# Editing a minibinder against a Paracoccus DUF2218 protein

The binder covers a mostly helical surface on a DUF2218 domain-containing protein from Paracoccus, where histidines and positively charged side chains surround an exposed phenylalanine. All structures here are models, and every verdict on binding is a prediction drawn from scoring the modeled interface, not a measurement.

Target sequence, possibly a single domain of the protein: MQSSADFPTTRGAQLMQTLAKHFGHKIPVEIADDRAVISFDFGDALAETTEAGLRLQVTGKDAEAVRKLADVVESHLLRFAHREEPKPLEWTRPA

Starting minibinder, 87 residues: LYIKYILALLYYLYYIVVYLYKRSGRRNRRRDYIRYRYFIAIRDVARGLLRSAKRLGLTEEEEDSLLVVYVSAEDEIALLRLRYRFM

The predicted pose of the binder on its target:
Amino acid sequence: MQSSADFPTTRGAQLMQTLAKHFGHKIPVEIADDRAVISFDFGDALAETTEAGLRLQVTGKDAEAVRKLADVVESHLLRFAHREEPKPLEWTRPA
Amino acid sequence: LYIKYILALLYYLYYIVVYLYKRSGRRNRRRDYIRYRYFIAIRDVARGLLRSAKRLGLTEEEEDSLLVVYVSAEDEIALLRLRYRFM
């Protein structure tokens, strides 16, 4: 079951790296050129740079896991992007 | 006021506090209470520096690094409160 959101920013690669480094001292993180995969106990989060900014995708076993993943990733992203005065993300309906 | 050295000391303290936890690998309530108190202090210092970032003339990179320390300290505080019910 997955949900995704897009975050418009000029700092997509930097924010991806910041998310990956922050979570990486606690849990497994794999970083490639344009993406990071963060492996939580309750599912996975993908952060991928795009031309428009940053794309997030969360994968969990059920809707509650997906909601928790989305909340954790969004809350950290918005705080790291504080200077941009970011708006809350619009997550797709879990499927 | 030599802001670079203050930032370096804050980062150093943060990593020392993380090291105390990782060195053990096992739960230890007393050591974790000490870490909890240090994370609170680190969070409060980082927050104060961030609120004064414009006045202090912090670069974007310095401000971003402070944000990481601040957010990480908040996460550790929340985890330790949940685990041990510290107040």

The binder initially meets the target mainly through helix 3, with one hydrogen bond from helix 1. Each candidate is made from, and compared with, the best design so far, called the reference.

## E to Q at position 63, V to K at 71, E to Q at 74, E to G at 76

Q: How do these four helix 3 edits affect the starting design?

A: Predicted affinity falls sharply, and no reliable pose emerges. In the reference, V71 packs against target R79 and F80, E74 forms a salt bridge with target R79, and E63 and E76 graze the target. Removing three acids and adding a lysine probably suits this positive surface poorly, though no single edit can be blamed.

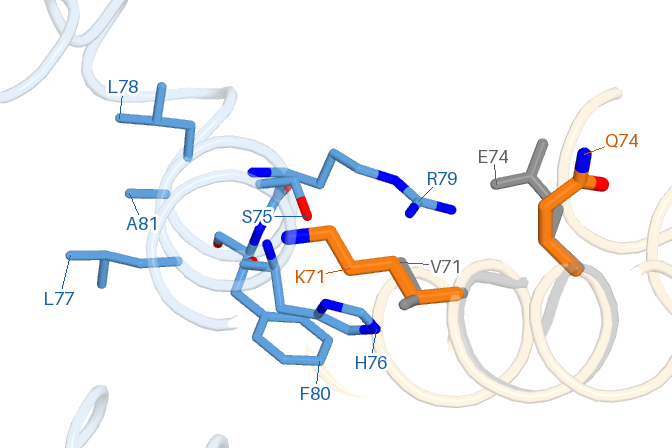
V to K at 71 and E to Q at 74, overlaid on the reference pose near target H76, R79 and F80, with old side chains gray, new ones orange and target residues blue. Throughout, dashed lines are the polar contacts of just the one model drawn; the discussion ignores those that don't recur across predictions.

## E to D at position 60, S to D at 72

Q: What comes of placing two aspartates in helix 3?

A: The pair is predicted to be neutral. D60 keeps the salt bridge to target R83. Position 72 trades its hydrogen bond to target H22 for packing there and a salt bridge to target K26, perhaps an even exchange. The reference stays.

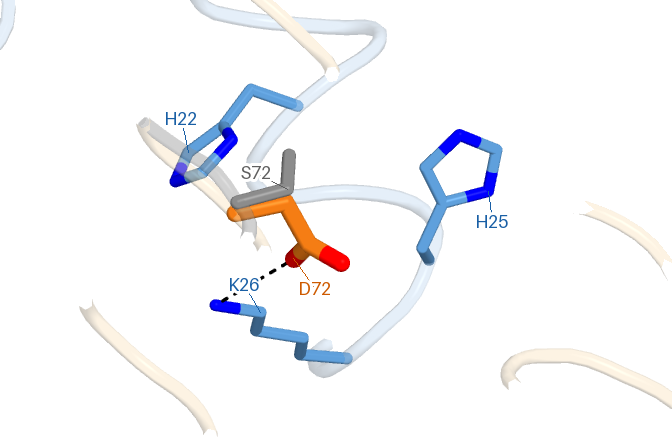
S to D at 72, with target H22, H25 and K26.

## E to D at position 60

Q: What does this edit do alone?

A: Predicted binding is essentially unchanged, so it is not kept. The shorter acid still pairs with target R83 and also packs against it, suggesting that either length serves.

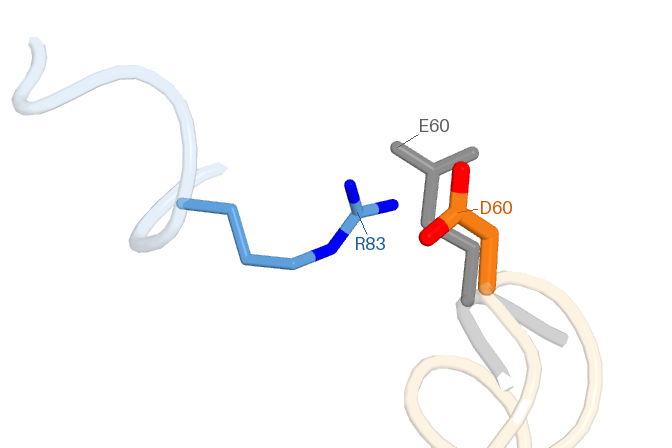
E to D at 60, beside target R83.

## E to D at position 60, E to D at 63, D to L at 64, E to K at 74

Q: How does the binder fare with four helix 3 acids replaced?

A: Predicted binding is much weaker, and the model cannot place the binder confidently. Reference D64 bridges target R11 and R83 and hydrogen-bonds to target Q14, which leucine cannot do. Lysine at 74 would offer target R79 a like charge. These two are likelier culprits than the edit at 60, which is neutral alone.

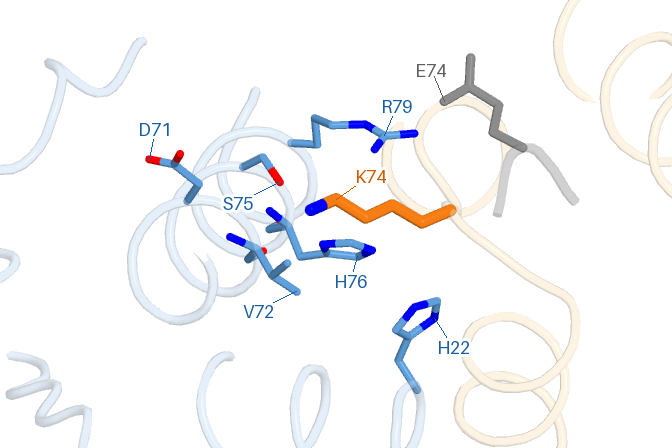
E to K at 74, overlaid on the reference pose near target H76 and R79.

## Y to L at position 70

Q: What follows when this helix 3 aromatic becomes aliphatic?

A: Predicted affinity rises, and the candidate becomes the reference. Y70 has no persistent target contact, while L70 only brushes target R79. So light a touch hardly explains the gain; leucine's greater preference for helices may contribute.

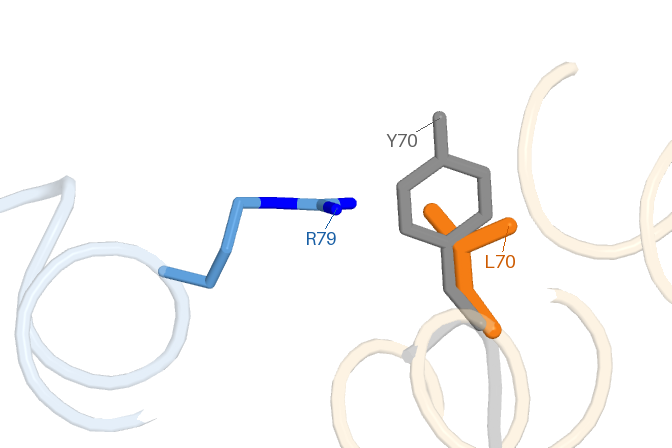
Y to L at 70, near target R79.

## D to S at position 75, E to S at 76

Q: What happens when neighboring helix 3 acids become serines?

A: The result is a large predicted loss, with no trustworthy pose. Reference D75 hydrogen-bonds to target H22 and H76, and E76 pairs with target K26. Short, uncharged serines probably cannot sustain this network, though their separate effects are unknown.

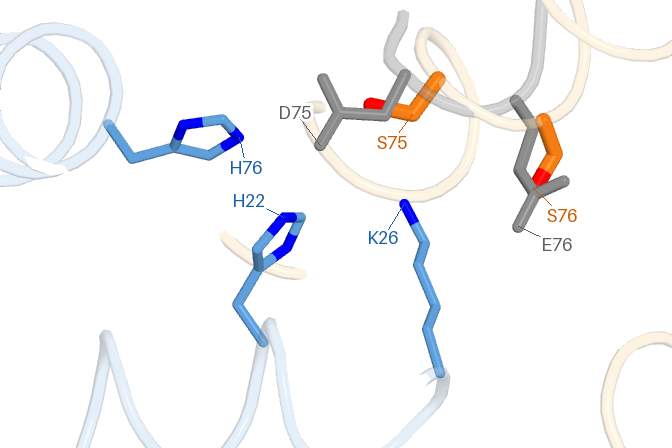
D to S at 75 and E to S at 76, with target H22, K26 and H76.

## Y to S at position 19, E to K at 76

Q: How do these edits in helices 1 and 3 compare with the reference?

A: The candidate is inferior by the score. Y19 packs against and hydrogen-bonds to target H25, whereas S19 makes no lasting contact. K76 replaces a salt bridge to target K26 with a nearby like charge. Either change could outweigh the new packing of L67 against target H82.

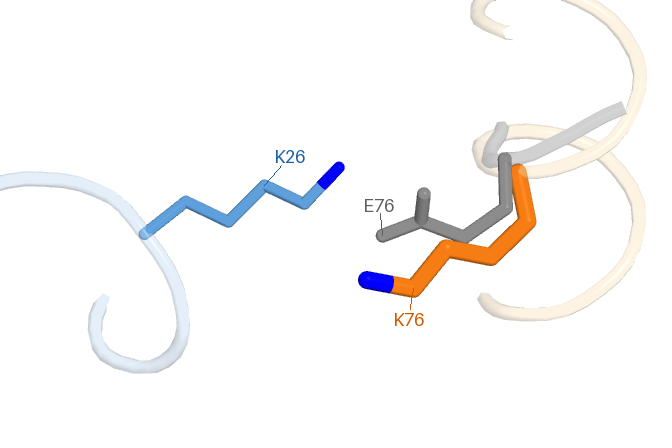
E to K at 76, beside target K26.

## R to G at position 85

Q: What is the effect of removing this loop side chain?

A: Predicted affinity holds level, and the reference stays. Neither residue touches the target consistently, which probably explains the indifference.

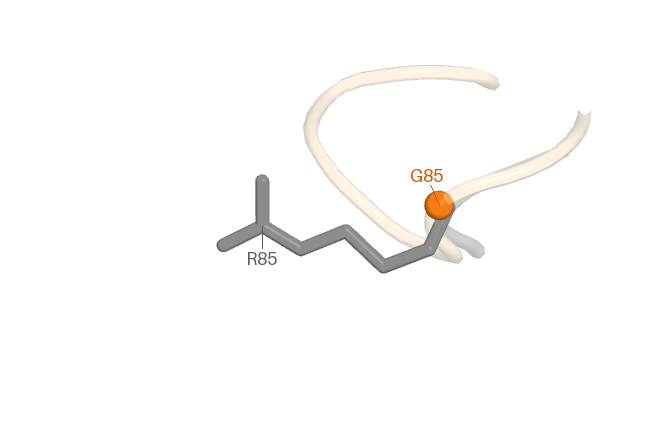
R to G at 85, with no target residue near enough to show.

## L to V at position 67, E to D at 76

Q: What does shortening two helix 3 side chains do?

A: Predicted binding is stronger, and both edits carry forward. L67 packs against target F80, while V67 contacts both F80 and H82. D76 preserves the salt bridge to target K26. Elsewhere, Y15 engages target H25 and E60 pairs with target R83, although D64 loses its hydrogen bond to target Q14. The shorter pair may let the binder settle more favorably.

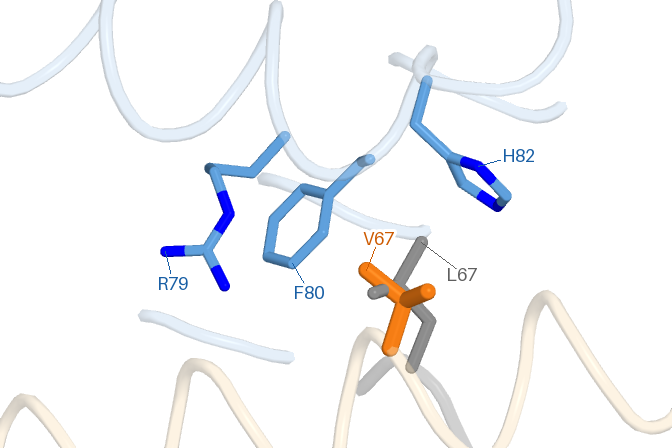
L to V at 67, with target R79, F80 and H82.

## Y to T at position 5

Q: How does a smaller residue early in helix 1 fare?

A: It is predicted to be neutral and is set aside. Neither side chain holds a target contact, and a new hydrogen bond from D64 to target H82 brings no evident benefit.

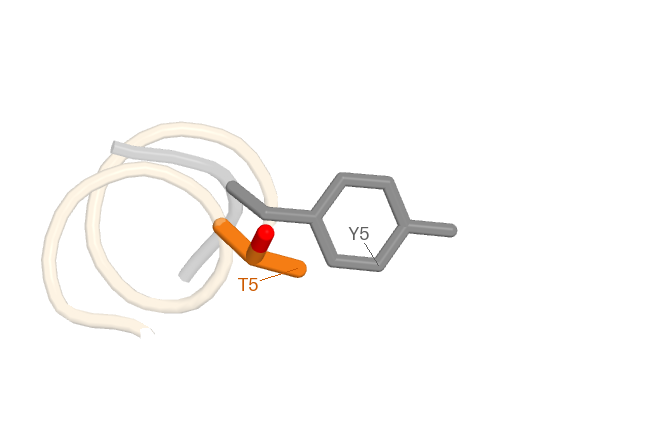
Y to T at 5, with no target residue close by.

## E to Y at position 74, D to Q at 75

Q: What results from these two uncharged replacements in helix 3?

A: Predicted affinity falls steeply, leaving no dependable pose. Tyrosine cannot reproduce the salt bridge from E74 to target R79. Glutamine can hydrogen-bond, but may lack the charge and fit that suit D75 to target H22 and H76. The two effects cannot be separated.

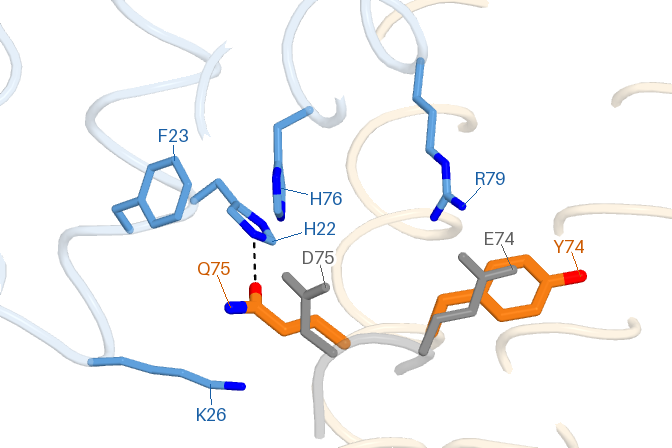
E to Y at 74 and D to Q at 75, with target H22, K26, H76 and R79.

## Y to F at position 12

Q: What does deleting this helix 1 hydroxyl change?

A: The candidate ties with the reference by the score and is not adopted. Neither ring makes steady contact with the target. Y15 loses its packing and hydrogen bond with target H25, so those contacts appear dispensable here.

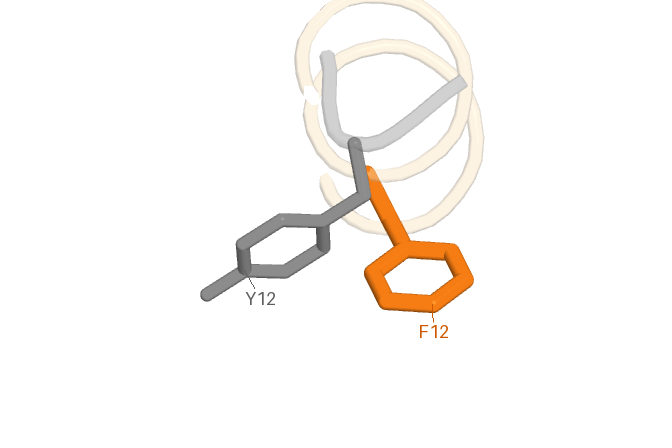
Y to F at 12, with no target residue within drawing range.

## Y to F at position 12, L to E at 79

Q: What if the same edit comes with an added acid in helix 3?

A: Predicted binding stays about the same, as the reference is retained. F12 remains out of contact, while E79 gains a salt bridge to target K26 that leucine cannot make. Binder K22 hydrogen-bonds to the backbone of target H25, and Y15 loses its hydrogen bond to that residue. Since D76 already pairs with target K26 in the reference, another acid may add little.

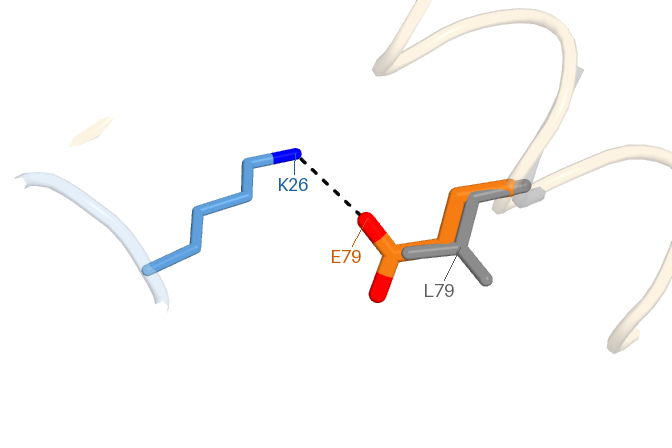
L to E at 79, beside target K26.

## V to L at position 18, Y to E at 21, V to L at 69, L to F at 82

Q: How do two edits each in helices 1 and 3 perform?

A: Together they are predicted to be beneficial, and all four enter the reference. L18 lightly touches target H25 and K26, which V18 does not, and D64 gains a hydrogen bond to target H82. The other three positions lack regular target contacts before and after. These modest changes leave the source of the gain uncertain.

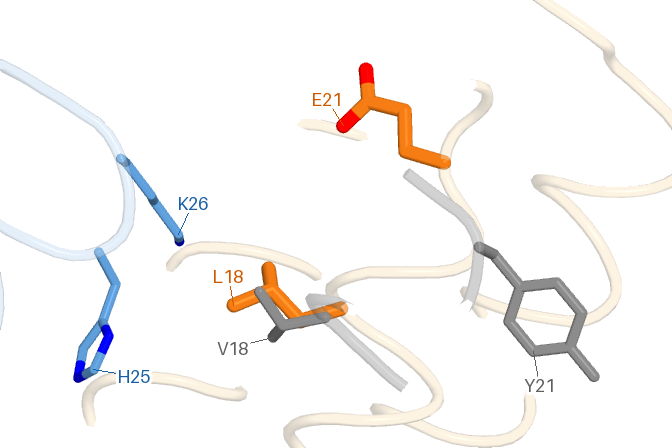
V to L at 18 and Y to E at 21, with target H25 and K26.

## V to A at position 68, V to A at 71, S to N at 72, E to D at 74

Q: What do these closely spaced helix 3 edits produce?

A: They are predicted to be strongly deleterious. A68 barely reaches target F80, against which V68 packs, and A71 keeps F80 but loses target R79. N72 and D74 retain their links to target H22 and R79, respectively. V67 picks up target R79, but D64 loses its bonds to target R11 and H82, and Y15 its hydrogen bond to target H25. Thinner hydrophobic packing plausibly loosens the wider interface, though the alanines are not tested alone.

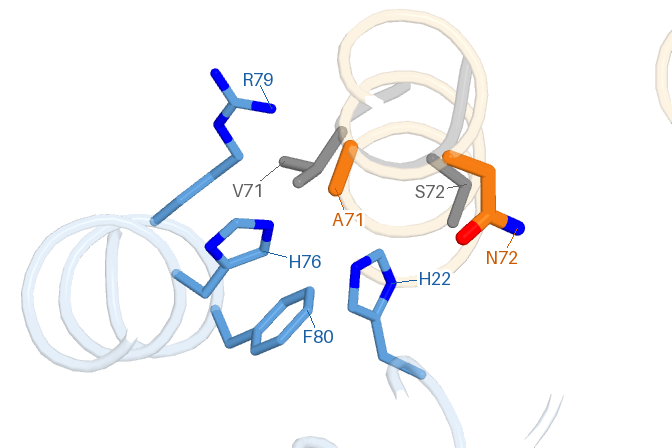
V to A at 71 and S to N at 72, with target H22, H76, R79 and F80.

## L to I at position 7, V to L at 17

Q: What comes of two conservative edits in helix 1?

A: The candidate is superior by the score and becomes the reference. Neither position contacts the target steadily, before or after, but L18 now packs against target H25. An indirect adjustment of helix 1 is one possible explanation.

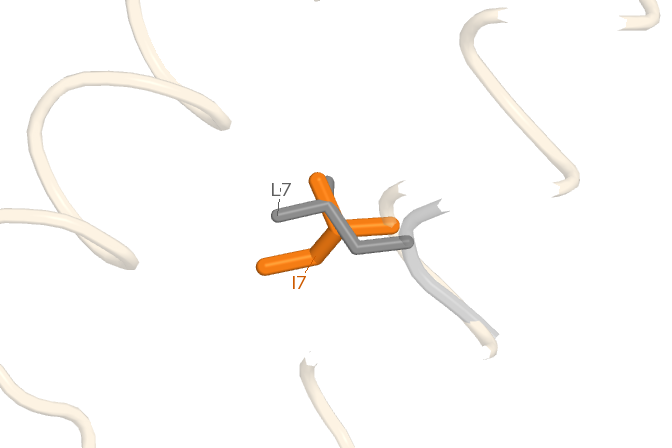
L to I at 7, with no target residue near enough to draw.

## Y to I at position 14, E to M at 63, D to E at 64, S to F at 72

Q: How do one edit in helix 1 and three in helix 3 fare?

A: Predicted binding is far weaker, so none is kept. I14 loses the tyrosine's light touch on target K26, while M63 packs against target R83, which E63 only grazes. E64 keeps the salt bridge to target R11 and hydrogen-bonds to target Q14, but loses the bridge to R83. F72 swaps a hydrogen bond to target H22 for packing against target H22, H25 and K26. The added packing may not repay the lost polar bonds.

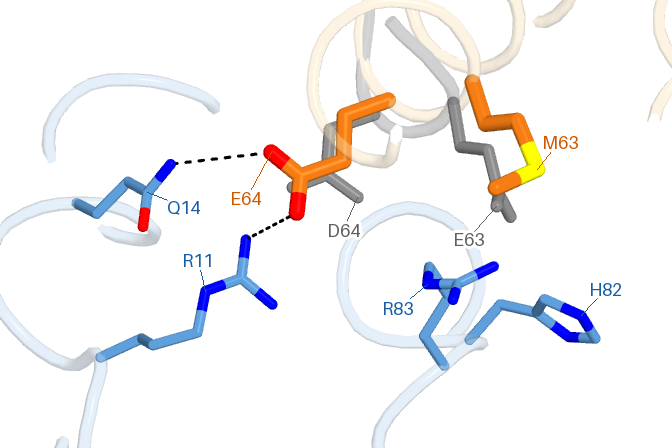
D to E at 64 and E to M at 63, with target R11, Q14, H82 and R83.

## The final design

The best design overall is the reference with I7 and L17, which also inherits L18, E21, V67, L69, L70, D76 and F82. Its predicted binding is much stronger than the starting design's, and its interface is modeled confidently.

Final sequence: LYIKYIIALLYYLYYILLYLEKRSGRRNRRRDYIRYRYFIAIRDVARGLLRSAKRLGLTEEEEDSLVVLLVSAEDDIALLRFRYRFM

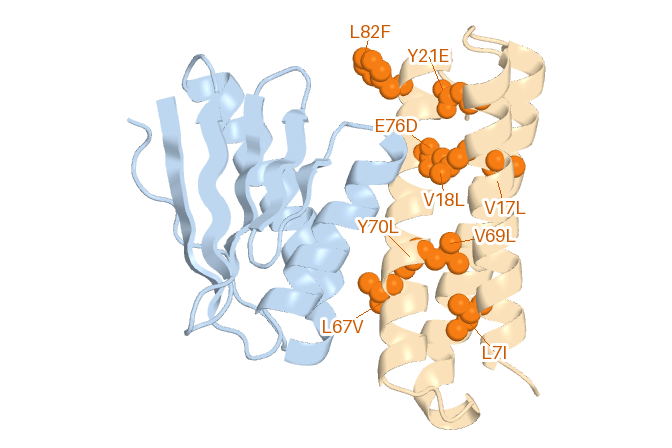
The whole final complex, with the target pale blue, the binder pale orange and side chains that differ from the start as orange spheres.

## What this target wants from a binder

The predictions favor a helix that flanks a hydrophobic patch with acids. Binder V67, V68 and V71 cover target F80 and extend to H82 and R79. At one end, an acid at 60 meets target R83, where E or D serves, and D64 bridges target R11 and R83. At the other, E74 pairs with target R79, D75 bonds to target H22 and H76, and D76 pairs with target K26.

A small polar residue suits position 72, beside target H22, and leucine is favored over tyrosine at 70. From helix 1, Y15 and L18 rest against target H25, although the Y15 contacts appear optional.

The predictions argue against neutralizing or reversing the acids at 64 and 74 to 76, shrinking the valines at 68 and 71 to alanine, and placing lysine at 71 or a bulky ring at 72. These cautions all come from combined edits, so each individual penalty is an inference. An extra salt bridge or more packing does not by itself ensure a predicted gain.